The starting design is a 119-residue nanobody modelled against a bacterial H-type lectin domain protein, where it lies across several strands and their adjoining loops. Every structure here is computed, and every verdict on binding rests on a prediction, not a measurement.

Target sequence: MQYVTPFTSAARTTTGNSGDLSNKQHRGLHLVIDATAATSTPSVVFTIQGKDPVSGQYYTILASAAITGVSTTVLRVYPALTAAANATANDVLPQTWRVLATHGNANSLTYSVSACLIN

Starting nanobody: EVQLVESGGGVVQPGGSLRLSCAASGSTYGIDVMYWYRQAAGIERELIATILNNGPLAYVDSVKGRFTISRDNSENTMYLQMNSLRAEDTGLYYCAALDTNKGDDPDYWGQGTLVTVSS

Predicted complex (target, then binder):
């Protein structure tokens, strides 16, 4: 079991990403998005992306619903899960992956994102 | 390389409606996030609406309930339906797109289409 922190807790108003993260030994992940404060009504979608090592292009594995306030959201990627939009993906976690936080407006959301890589 | 071309701007009376279009061409693979911005004279460019491949993400508070962002992925075209227009909506409207290989600011911008709301 390996833990990573794609985003440390901070108030944010703009789209960002975690940078590329490595997965050498695990099949999936349990990702926790902990939103602890909001100003007005932000709208942020968190997307787990893989990276094609040949082209360098990212592709979507699983995206959350829009997070608009204080909440705790869990995303799961693992082989043989029953896929459910905004919650679970029946997929493997690739060797290079990242989390993209897409902000739909400039309203602030304070959040952290942590992940446990699962064998 | 992606090229964005806006159309549909014009002169309308207060309370009127316009529909803006943004046609995307070129290497549109990986363009998952698109935006509308506007710029009134003497003011910095303002993000007003954001859309993902699967639907609208957010609006700036001043246009909520009046503007609707949409996209037709088969035509690589994004739209902004603007209803109940006000004089304060006058400005140059830009579409923009984010390359999913980056996570910060839009990478591609259109030239803009002028919207004038005058009595």
């Amino acid at each position: 079991m390996q833990y990573v922190t794609p985003f440390t807790s901070a108030a944010r108003t703009t789209t960002g990403n975690s940078g590329d993260l490595s997965n050498k030994q695990h099949r999936g992940l349990h990702l926790v998005i902990d939103a602890t404060a909001a100003t007005s009504t932000p709208s942020v979608v968190f997307t787990i992306q893989g990276k094609d090592p040949v082209s360098g292009q990212y592709y979507t594995i699983l995206a959350s619903a829009a997070i608009t306030g204080v909440s705790t959201t869990v995303l799961r990627v693992y082989p043989a899960l029953t896929a459910a939009a905004n919650a679970t993906a029946n997929d493997v976690l690739p060797q290079t992956w990242r989390v993209l936080a897409t902000h739909g407006n400039a309203n602030s959301l304070t959040y952290s994102v942590s992940a446990c890589l699962i064998n | 390389e992606v090229q964005l071309v806006e159309s549909g701007g014009g002169v309308v009376q207060p309370g009127g409606s316009l529909r803006l279009s943004c046609a995307a061409s070129g290497s549109t693979y990986g363009i998952d996030v698109m935006y509308w911005y506007r710029q009134a004279a003497g003011i910095e460019r303002e993000l007003i609406a954001t859309i993902l491949n699967n639907g609208p993400l957010a609006y700036v508070d001043s246009v909520k309930g009046r503007f609707t962002i949409s996209r037709d992925n088969s035509e690589n075209t994004m739209y902004l339906q603007m209803n109940s227009l006000r004089a304060e909506d006058t400005g140059l409207y830009y579409c923009a797109a984010l390359d999913t290989n980056k996570g910060d600011d839009p990478d591609y911008w259109g030239q803009g289409t002028l919207v004038t709301v005058s009595s």

Residues are numbered sequentially along each chain, not by an antibody scheme. The binder's CDR2 supplies much of the interface: Thr50, Leu52, Leu57, Ala58 and Tyr59 cover a patch formed by the target's Ser43, Val45, Thr102, Gly104 and Asn105. In CDR1, Tyr29 leans on target Gln57 and Val33 on target Thr102. In CDR3, Thr100 and Asn101 form hydrogen bonds with the target's Arg98, Gln57 and Tyr58, and framework Asp61 adds one to target Ser40. Each variant is built on the template, meaning the best design so far, and is compared with it.

With D104S, predicted affinity decreases. Asp104 in CDR3 only grazes the target's Thr15 and Gly16, yet with a shorter, uncharged serine there the nanobody cannot be placed reliably. So light a contact does not explain the result.

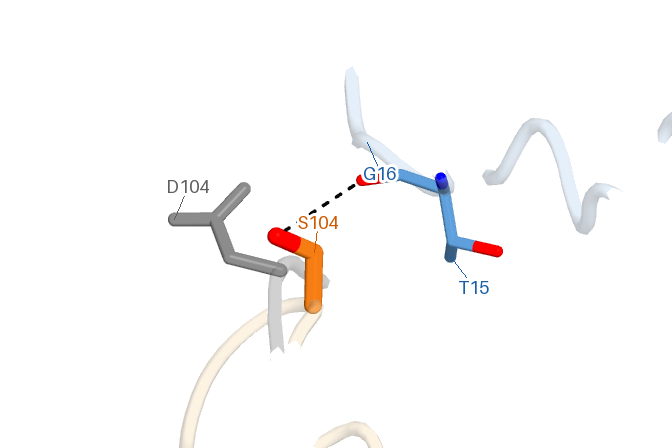
D104S near target Thr15 and Gly16, with the old side chain in gray, the new one in orange and target residues in blue. Only one of the repeated predictions is pictured each time, with dashes for its possible hydrogen bonds; only those that persist from model to model count as bonds in the text.

L52S+L57Q+Y59K is expected to reduce affinity sharply. The two CDR2 leucines cover target Val45, and the backbone of binder Tyr59 bonds to target Asn105. The variant has no dependable pose. Replacing nonpolar cover with polar groups is a plausible cause, though no single change can be blamed.

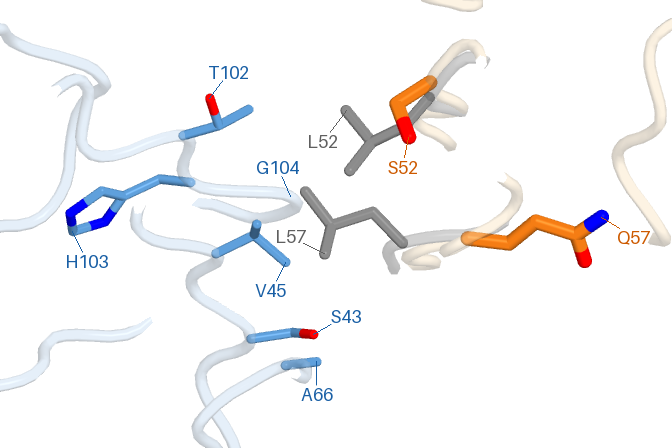
L57Q and L52S laid onto the template's pose, near target Ser43, Val45, Thr102 and Gly104.

Y35N+T50H+T100V underperforms badly in silico. In the template, binder Tyr35 skims target Thr15, Thr50 bonds to the backbone of target Gly104, and the Thr100 backbone bonds to target Arg98. Histidine may be too large for such a close approach to glycine, but the variant's placement is too uncertain to tell.

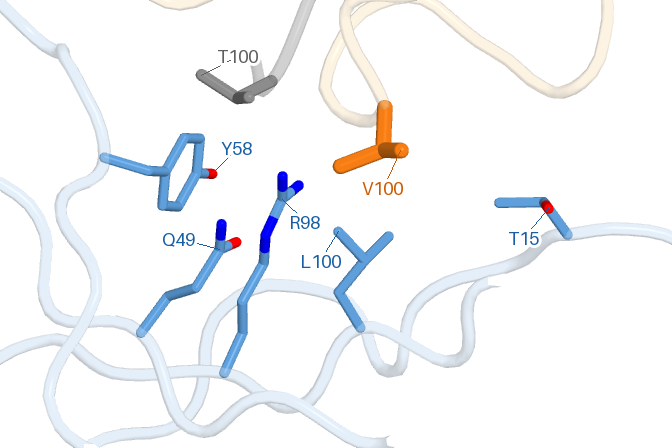
T100V superimposed on the template's pose, with target Gln49, Arg98 and Leu100.

Predicted binding is greatly reduced by L57I. The binder's Leu57 nestles among target Ser43, Val45, Thr102 and Gly104, with a backbone hydrogen bond to that serine. Isoleucine is just as hydrophobic but branches closer to the main chain, which may fit poorly with the loop seated as it is here. No convincing complex emerges.

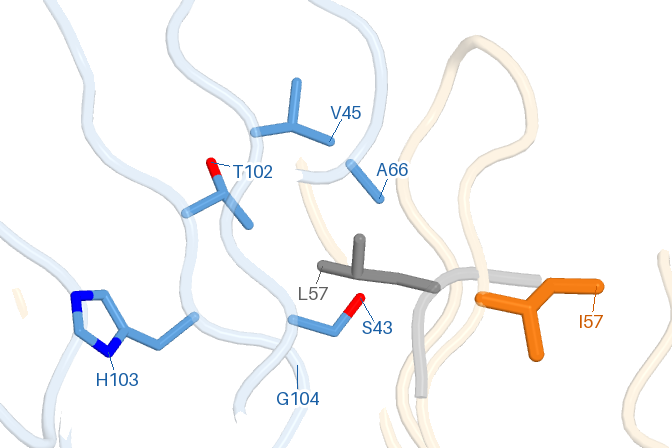
L57I laid onto the template's pose, among target Ser43, Val45, Thr102 and Gly104.

Y29P brings a large increase in predicted affinity and becomes the template. The CDR1 tyrosine rests on target Gln57, whereas proline makes no lasting contact. Elsewhere, binder Asp104 gains a hydrogen bond to target Asn17, while Leu57 loses its packing against target Val45, and Asn101 against target Tyr58. The benefit seems indirect, perhaps because proline restricts CDR1 to a shape that suits this pose.

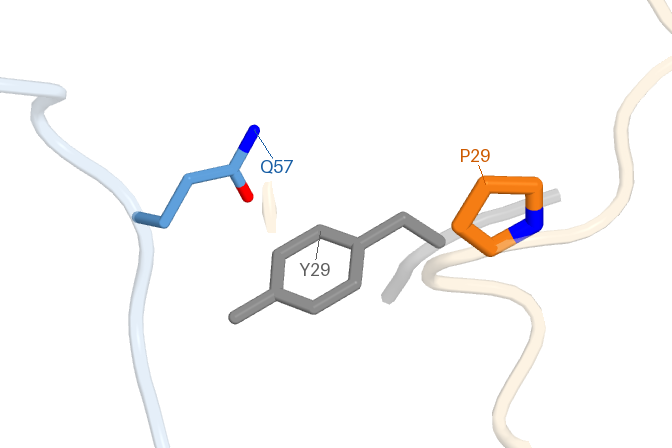
Y29P beside target Gln57.

For Y35H+L57T+T100I, predicted affinity drops steeply. Threonine at binder position 57 offers less nonpolar surface to target Thr102 and Gly104, isoleucine at 100 removes a hydroxyl near target Arg98 and Leu100, and histidine at 35 alters a faint contact with target Thr15. Without a trustworthy pose, their effects cannot be separated.

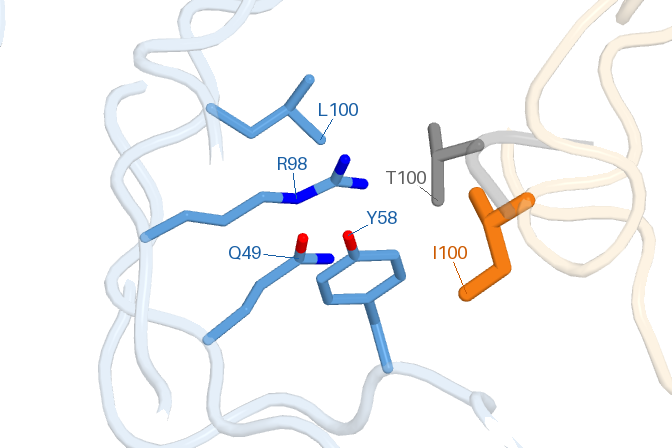
T100I overlaid on the template's pose, near target Tyr58, Arg98 and Leu100.

G55R falls far behind the template in silico. Gly55 in CDR2 has no regular partner, and arginine reaches out to bond with the backbone of target Ser64. Meanwhile, binder Asn101 stops packing against target Gln57. The new bond may come at a cost to the fit elsewhere, though these contacts hardly account for so large a loss.

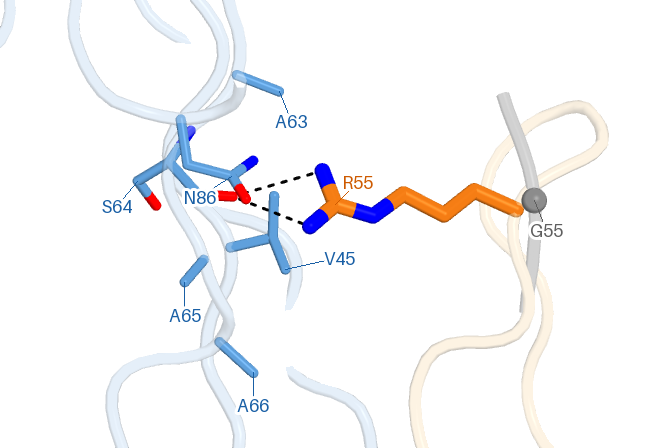
G55R with the old binder laid onto the new pose, near target Val45, Ser64 and Asn86.

D104S, now on the Pro29 template, strongly reduces predicted binding. Here the binder's aspartate lies against target Thr15 and Gly16 and bonds to target Asn17. Serine keeps the packing but loses the bond, which suggests that this pose depends on a polar link to Asn17.

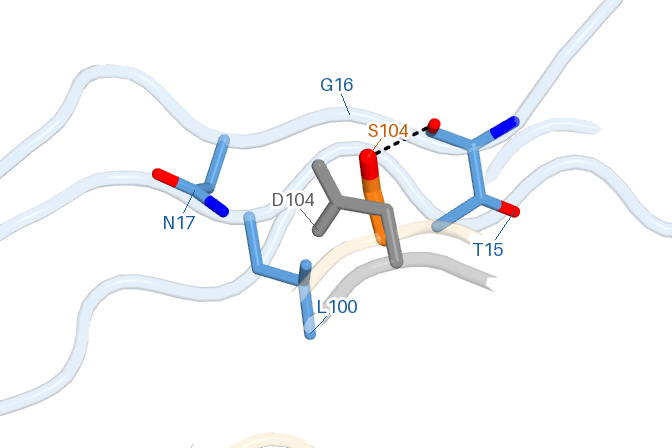
D104S with target Thr15, Gly16 and Asn17.

A58N+Y59L+N101L is expected to weaken binding severely. Binder Ala58 fits against target Gly104 and Asn105, the Tyr59 backbone bonds to that same asparagine, and binder Asn101 bonds to target Gln57 and the Tyr58 backbone. The variant finds no settled position, possibly because it adds bulk at 58 while removing hydrogen-bonding groups at 101.

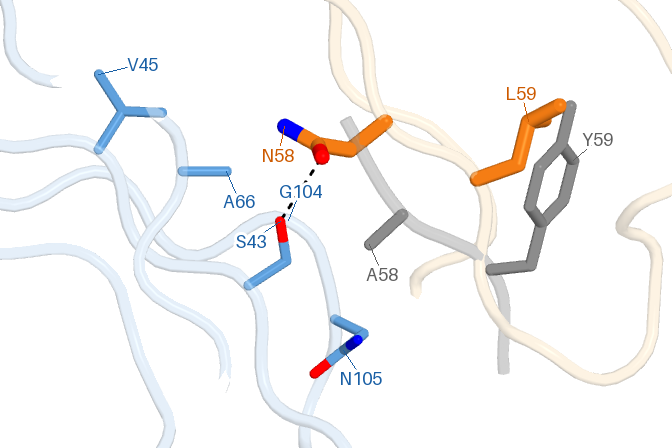
A58N and Y59L near target Ser43, Gly104 and Asn105.

With T50Y+A58L+T100F, predicted affinity is much lower. All three changes enlarge compact binder residues: Thr50 and Ala58 next to target Gly104, and Thr100 next to target Arg98 and Leu100. Crowding is a reasonable guess, but there is no reliable model of the complex to confirm it.

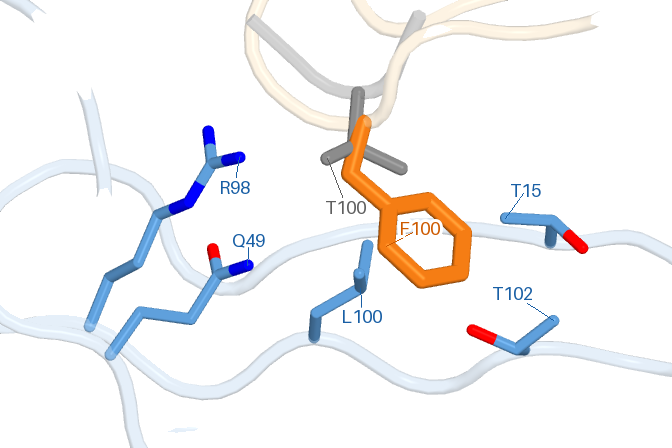
T100F laid onto the template's pose, with target Arg98, Leu100 and Thr102.

L52M+L57I+N101I underperforms by a wide margin in silico. The CDR2 changes keep their hydrophobic character but reshape the surface facing target Val45 and Thr102. In CDR3, isoleucine cannot reproduce an amide's hydrogen bonds near target Gln57 and Tyr58. The binding geometry is left unresolved, and either region could be responsible.

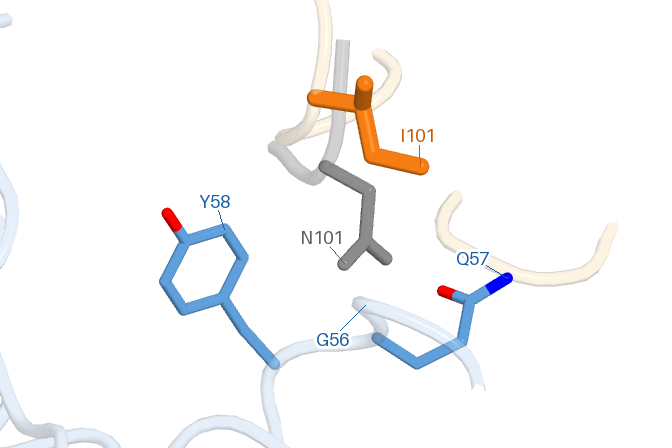
N101I superimposed on the template's pose, beside target Gly56, Gln57 and Tyr58.

Predicted binding is heavily reduced for Y35I+Y59K+L98E. Binder Tyr35 and Leu98 only brush target Thr15, and binder Tyr59 holds target Asn105 through its backbone, so the contacts say little about why the pose becomes uncertain. Losing two aromatic rings and adding two charges might disturb the nanobody's own loops.

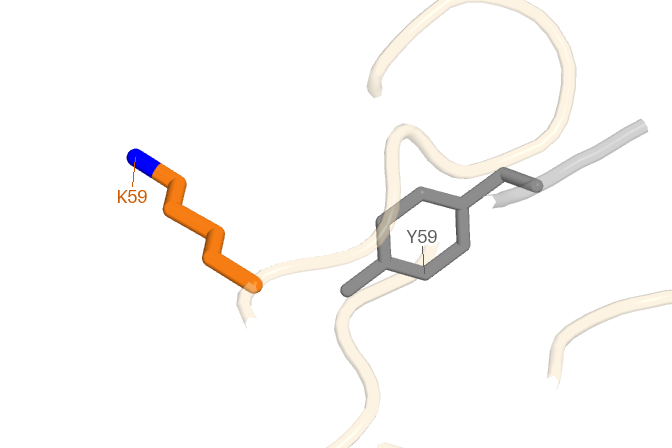
Y59K laid onto the template's pose, with no target residue close enough to be drawn.

V33G causes a large decrease in predicted affinity. The CDR1 valine sits against target Thr102, and glycine removes that side chain while making the backbone more flexible. Either effect could explain why no well-defined complex remains.

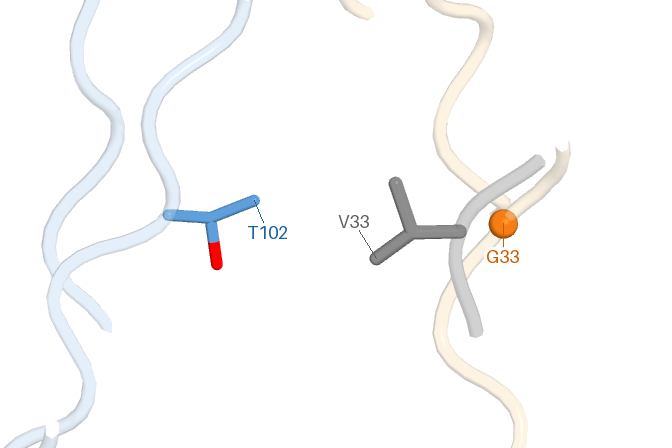
V33G overlaid on the template's pose, next to target Thr102.

N101Y is expected to reduce affinity considerably. The binder's asparagine bonds to target Gln57 and the backbone of target Tyr58. Tyrosine can also form hydrogen bonds, but its hydroxyl sits at the far end of a bulky ring. The variant cannot be placed with confidence, suggesting that a short polar group suits this site better.

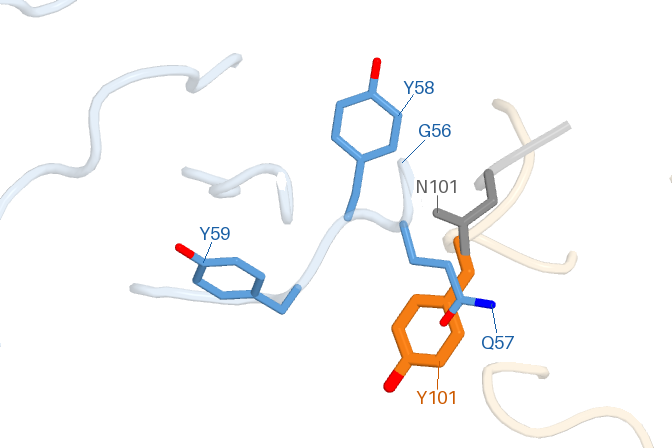
N101Y near target Gly56, Gln57, Tyr58 and Tyr59.

G55R+L57I+D104S outperforms the template in silico, and all three changes are carried forward. The nanobody shifts on the target. Its Arg55 lies against target Val45 and bonds to the Ser64 backbone, while its Ile57 keeps the backbone bond to target Ser43 and covers Val45, Thr102 and Gly104. Binder Ser104 now meets target Thr14.

The shift trades one group of contacts for another. Binder Ala58 and Tyr59 let go of target Asn105, and Asp61 of target Ser40. In return, CDR3 settles Leu98 onto target Thr15, bonds Asn101 to target Arg98, and uses the Thr100 backbone to reach target Asn17, previously the partner of Asp104. Each of these changes lowers predicted affinity when made alone on an earlier template, so their value together probably depends on the new seating.

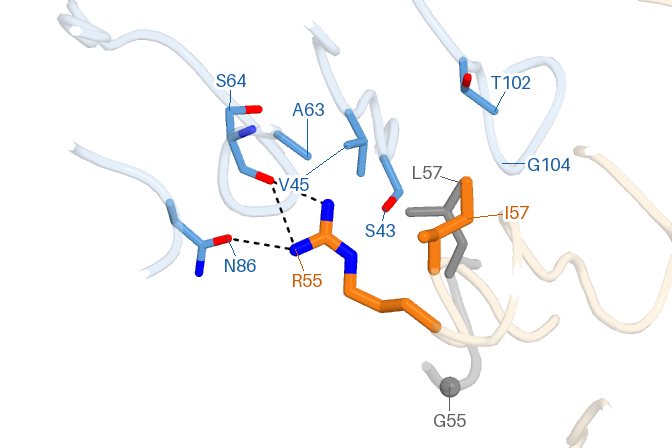
L57I and G55R with target Ser43, Val45, Ser64, Thr102 and Gly104.

P29Y leaves predicted binding essentially unchanged, and the template keeps proline. The restored tyrosine rests on target Gln57, which proline only just reaches. The earlier advantage of proline apparently belongs to the earlier pose.

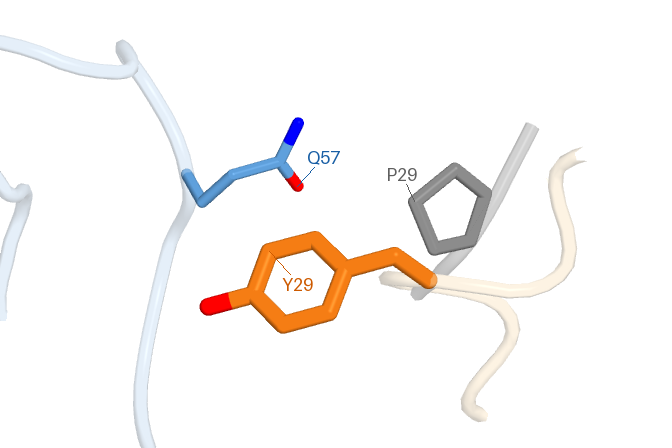
P29Y beside target Gln57.

D32E is expected to enhance affinity, and it joins the template. Asp32 in CDR1 makes only glancing contact with target Gln49, whereas glutamate forms a hydrogen bond with it. The charge is the same, so the gain likely comes from the reach of one extra methylene group.

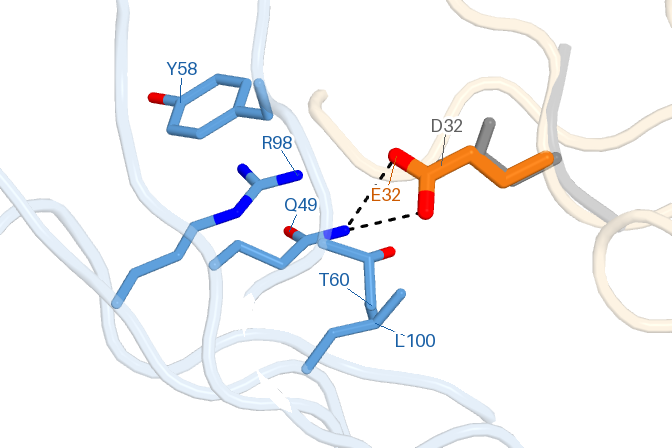
D32E with target Gln49, Tyr58, Thr60 and Arg98.

With A58V, predicted affinity decreases sharply. The binder's alanine sits directly against target Gly104, and valine leaves the complex without a clear pose. There seems to be little room for two more methyl groups.

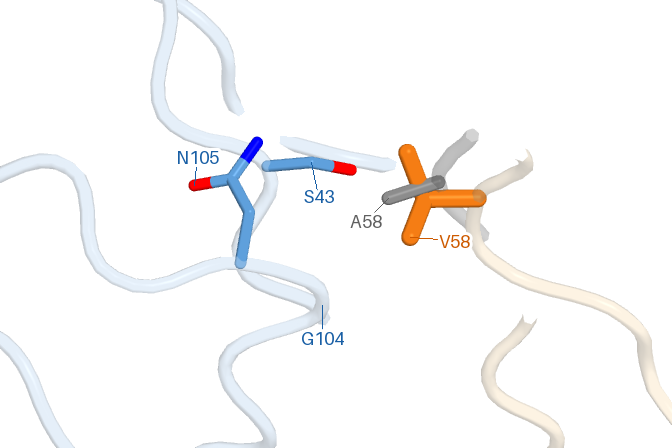
A58V near target Ser43, Gly104 and Asn105.

N53L+I57N+T100Y greatly reduces predicted binding. Binder Asn53 scarcely meets target Thr60, but Ile57 covers the patch around target Val45, and Thr100 bonds to target Asn17 and Arg98 while touching Leu100. A polar group at 57 or a large ring at 100 could upset these contacts, though the variant's geometry is too doubtful to say.

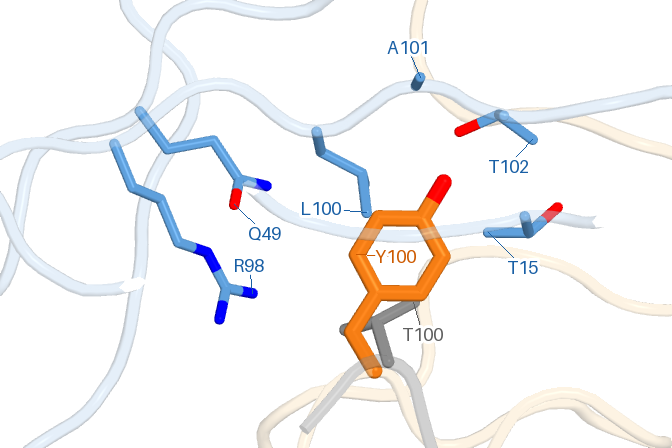
T100Y laid onto the template's pose, near target Thr15, Arg98 and Leu100.

The best design overall is Y29P+D32E+G55R+L57I+D104S, which has a confidently modelled interface and far better predicted binding than the start.

Final nanobody: EVQLVESGGGVVQPGGSLRLSCAASGSTPGIEVMYWYRQAAGIERELIATILNNRPIAYVDSVKGRFTISRDNSENTMYLQMNSLRAEDTGLYYCAALDTNKGSDPDYWGQGTLVTVSS

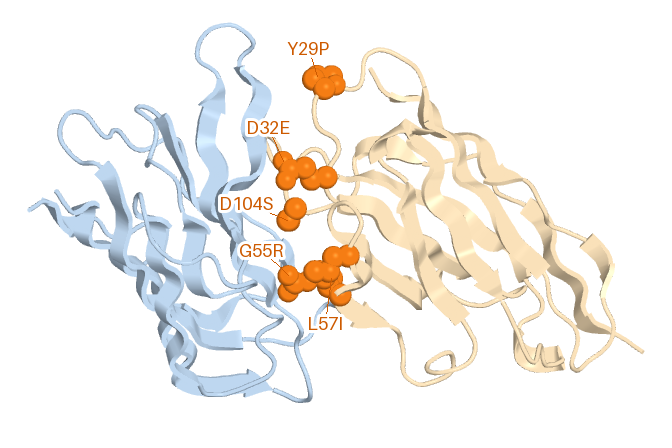
The whole final complex, with the target in pale blue, the binder in pale orange and the side chains that differ from the start as orange spheres.

Against this target, the predictions favor a closely fitted nonpolar center. Binder Val33, Leu52 and Ile57 cover the target's Val45 and Thr102, while the small Thr50 and Ala58 lie against target Gly104. Around that center, they favor polar side chains of suitable length: glutamate at 32 for target Gln49, arginine at 55 for target Ser64 and Asn86, and compact Thr100 and Asn101 for target Arg98. A hydrogen bond to target Asn17 accompanies the better designs in both poses, whether it comes from binder Asp104 or the Thr100 backbone.

The predictions disfavor extra bulk at binder position 58, glycine at 33 and tyrosine at 101. Polar residues at 52 or 57 and large ones at 50 or 100 also look unpromising, although they appear only alongside other changes. Context matters as well: Pro29 helps in one pose and is about neutral in the other, and Arg55, Ile57 and Ser104 are favored as a set, so they are best kept together.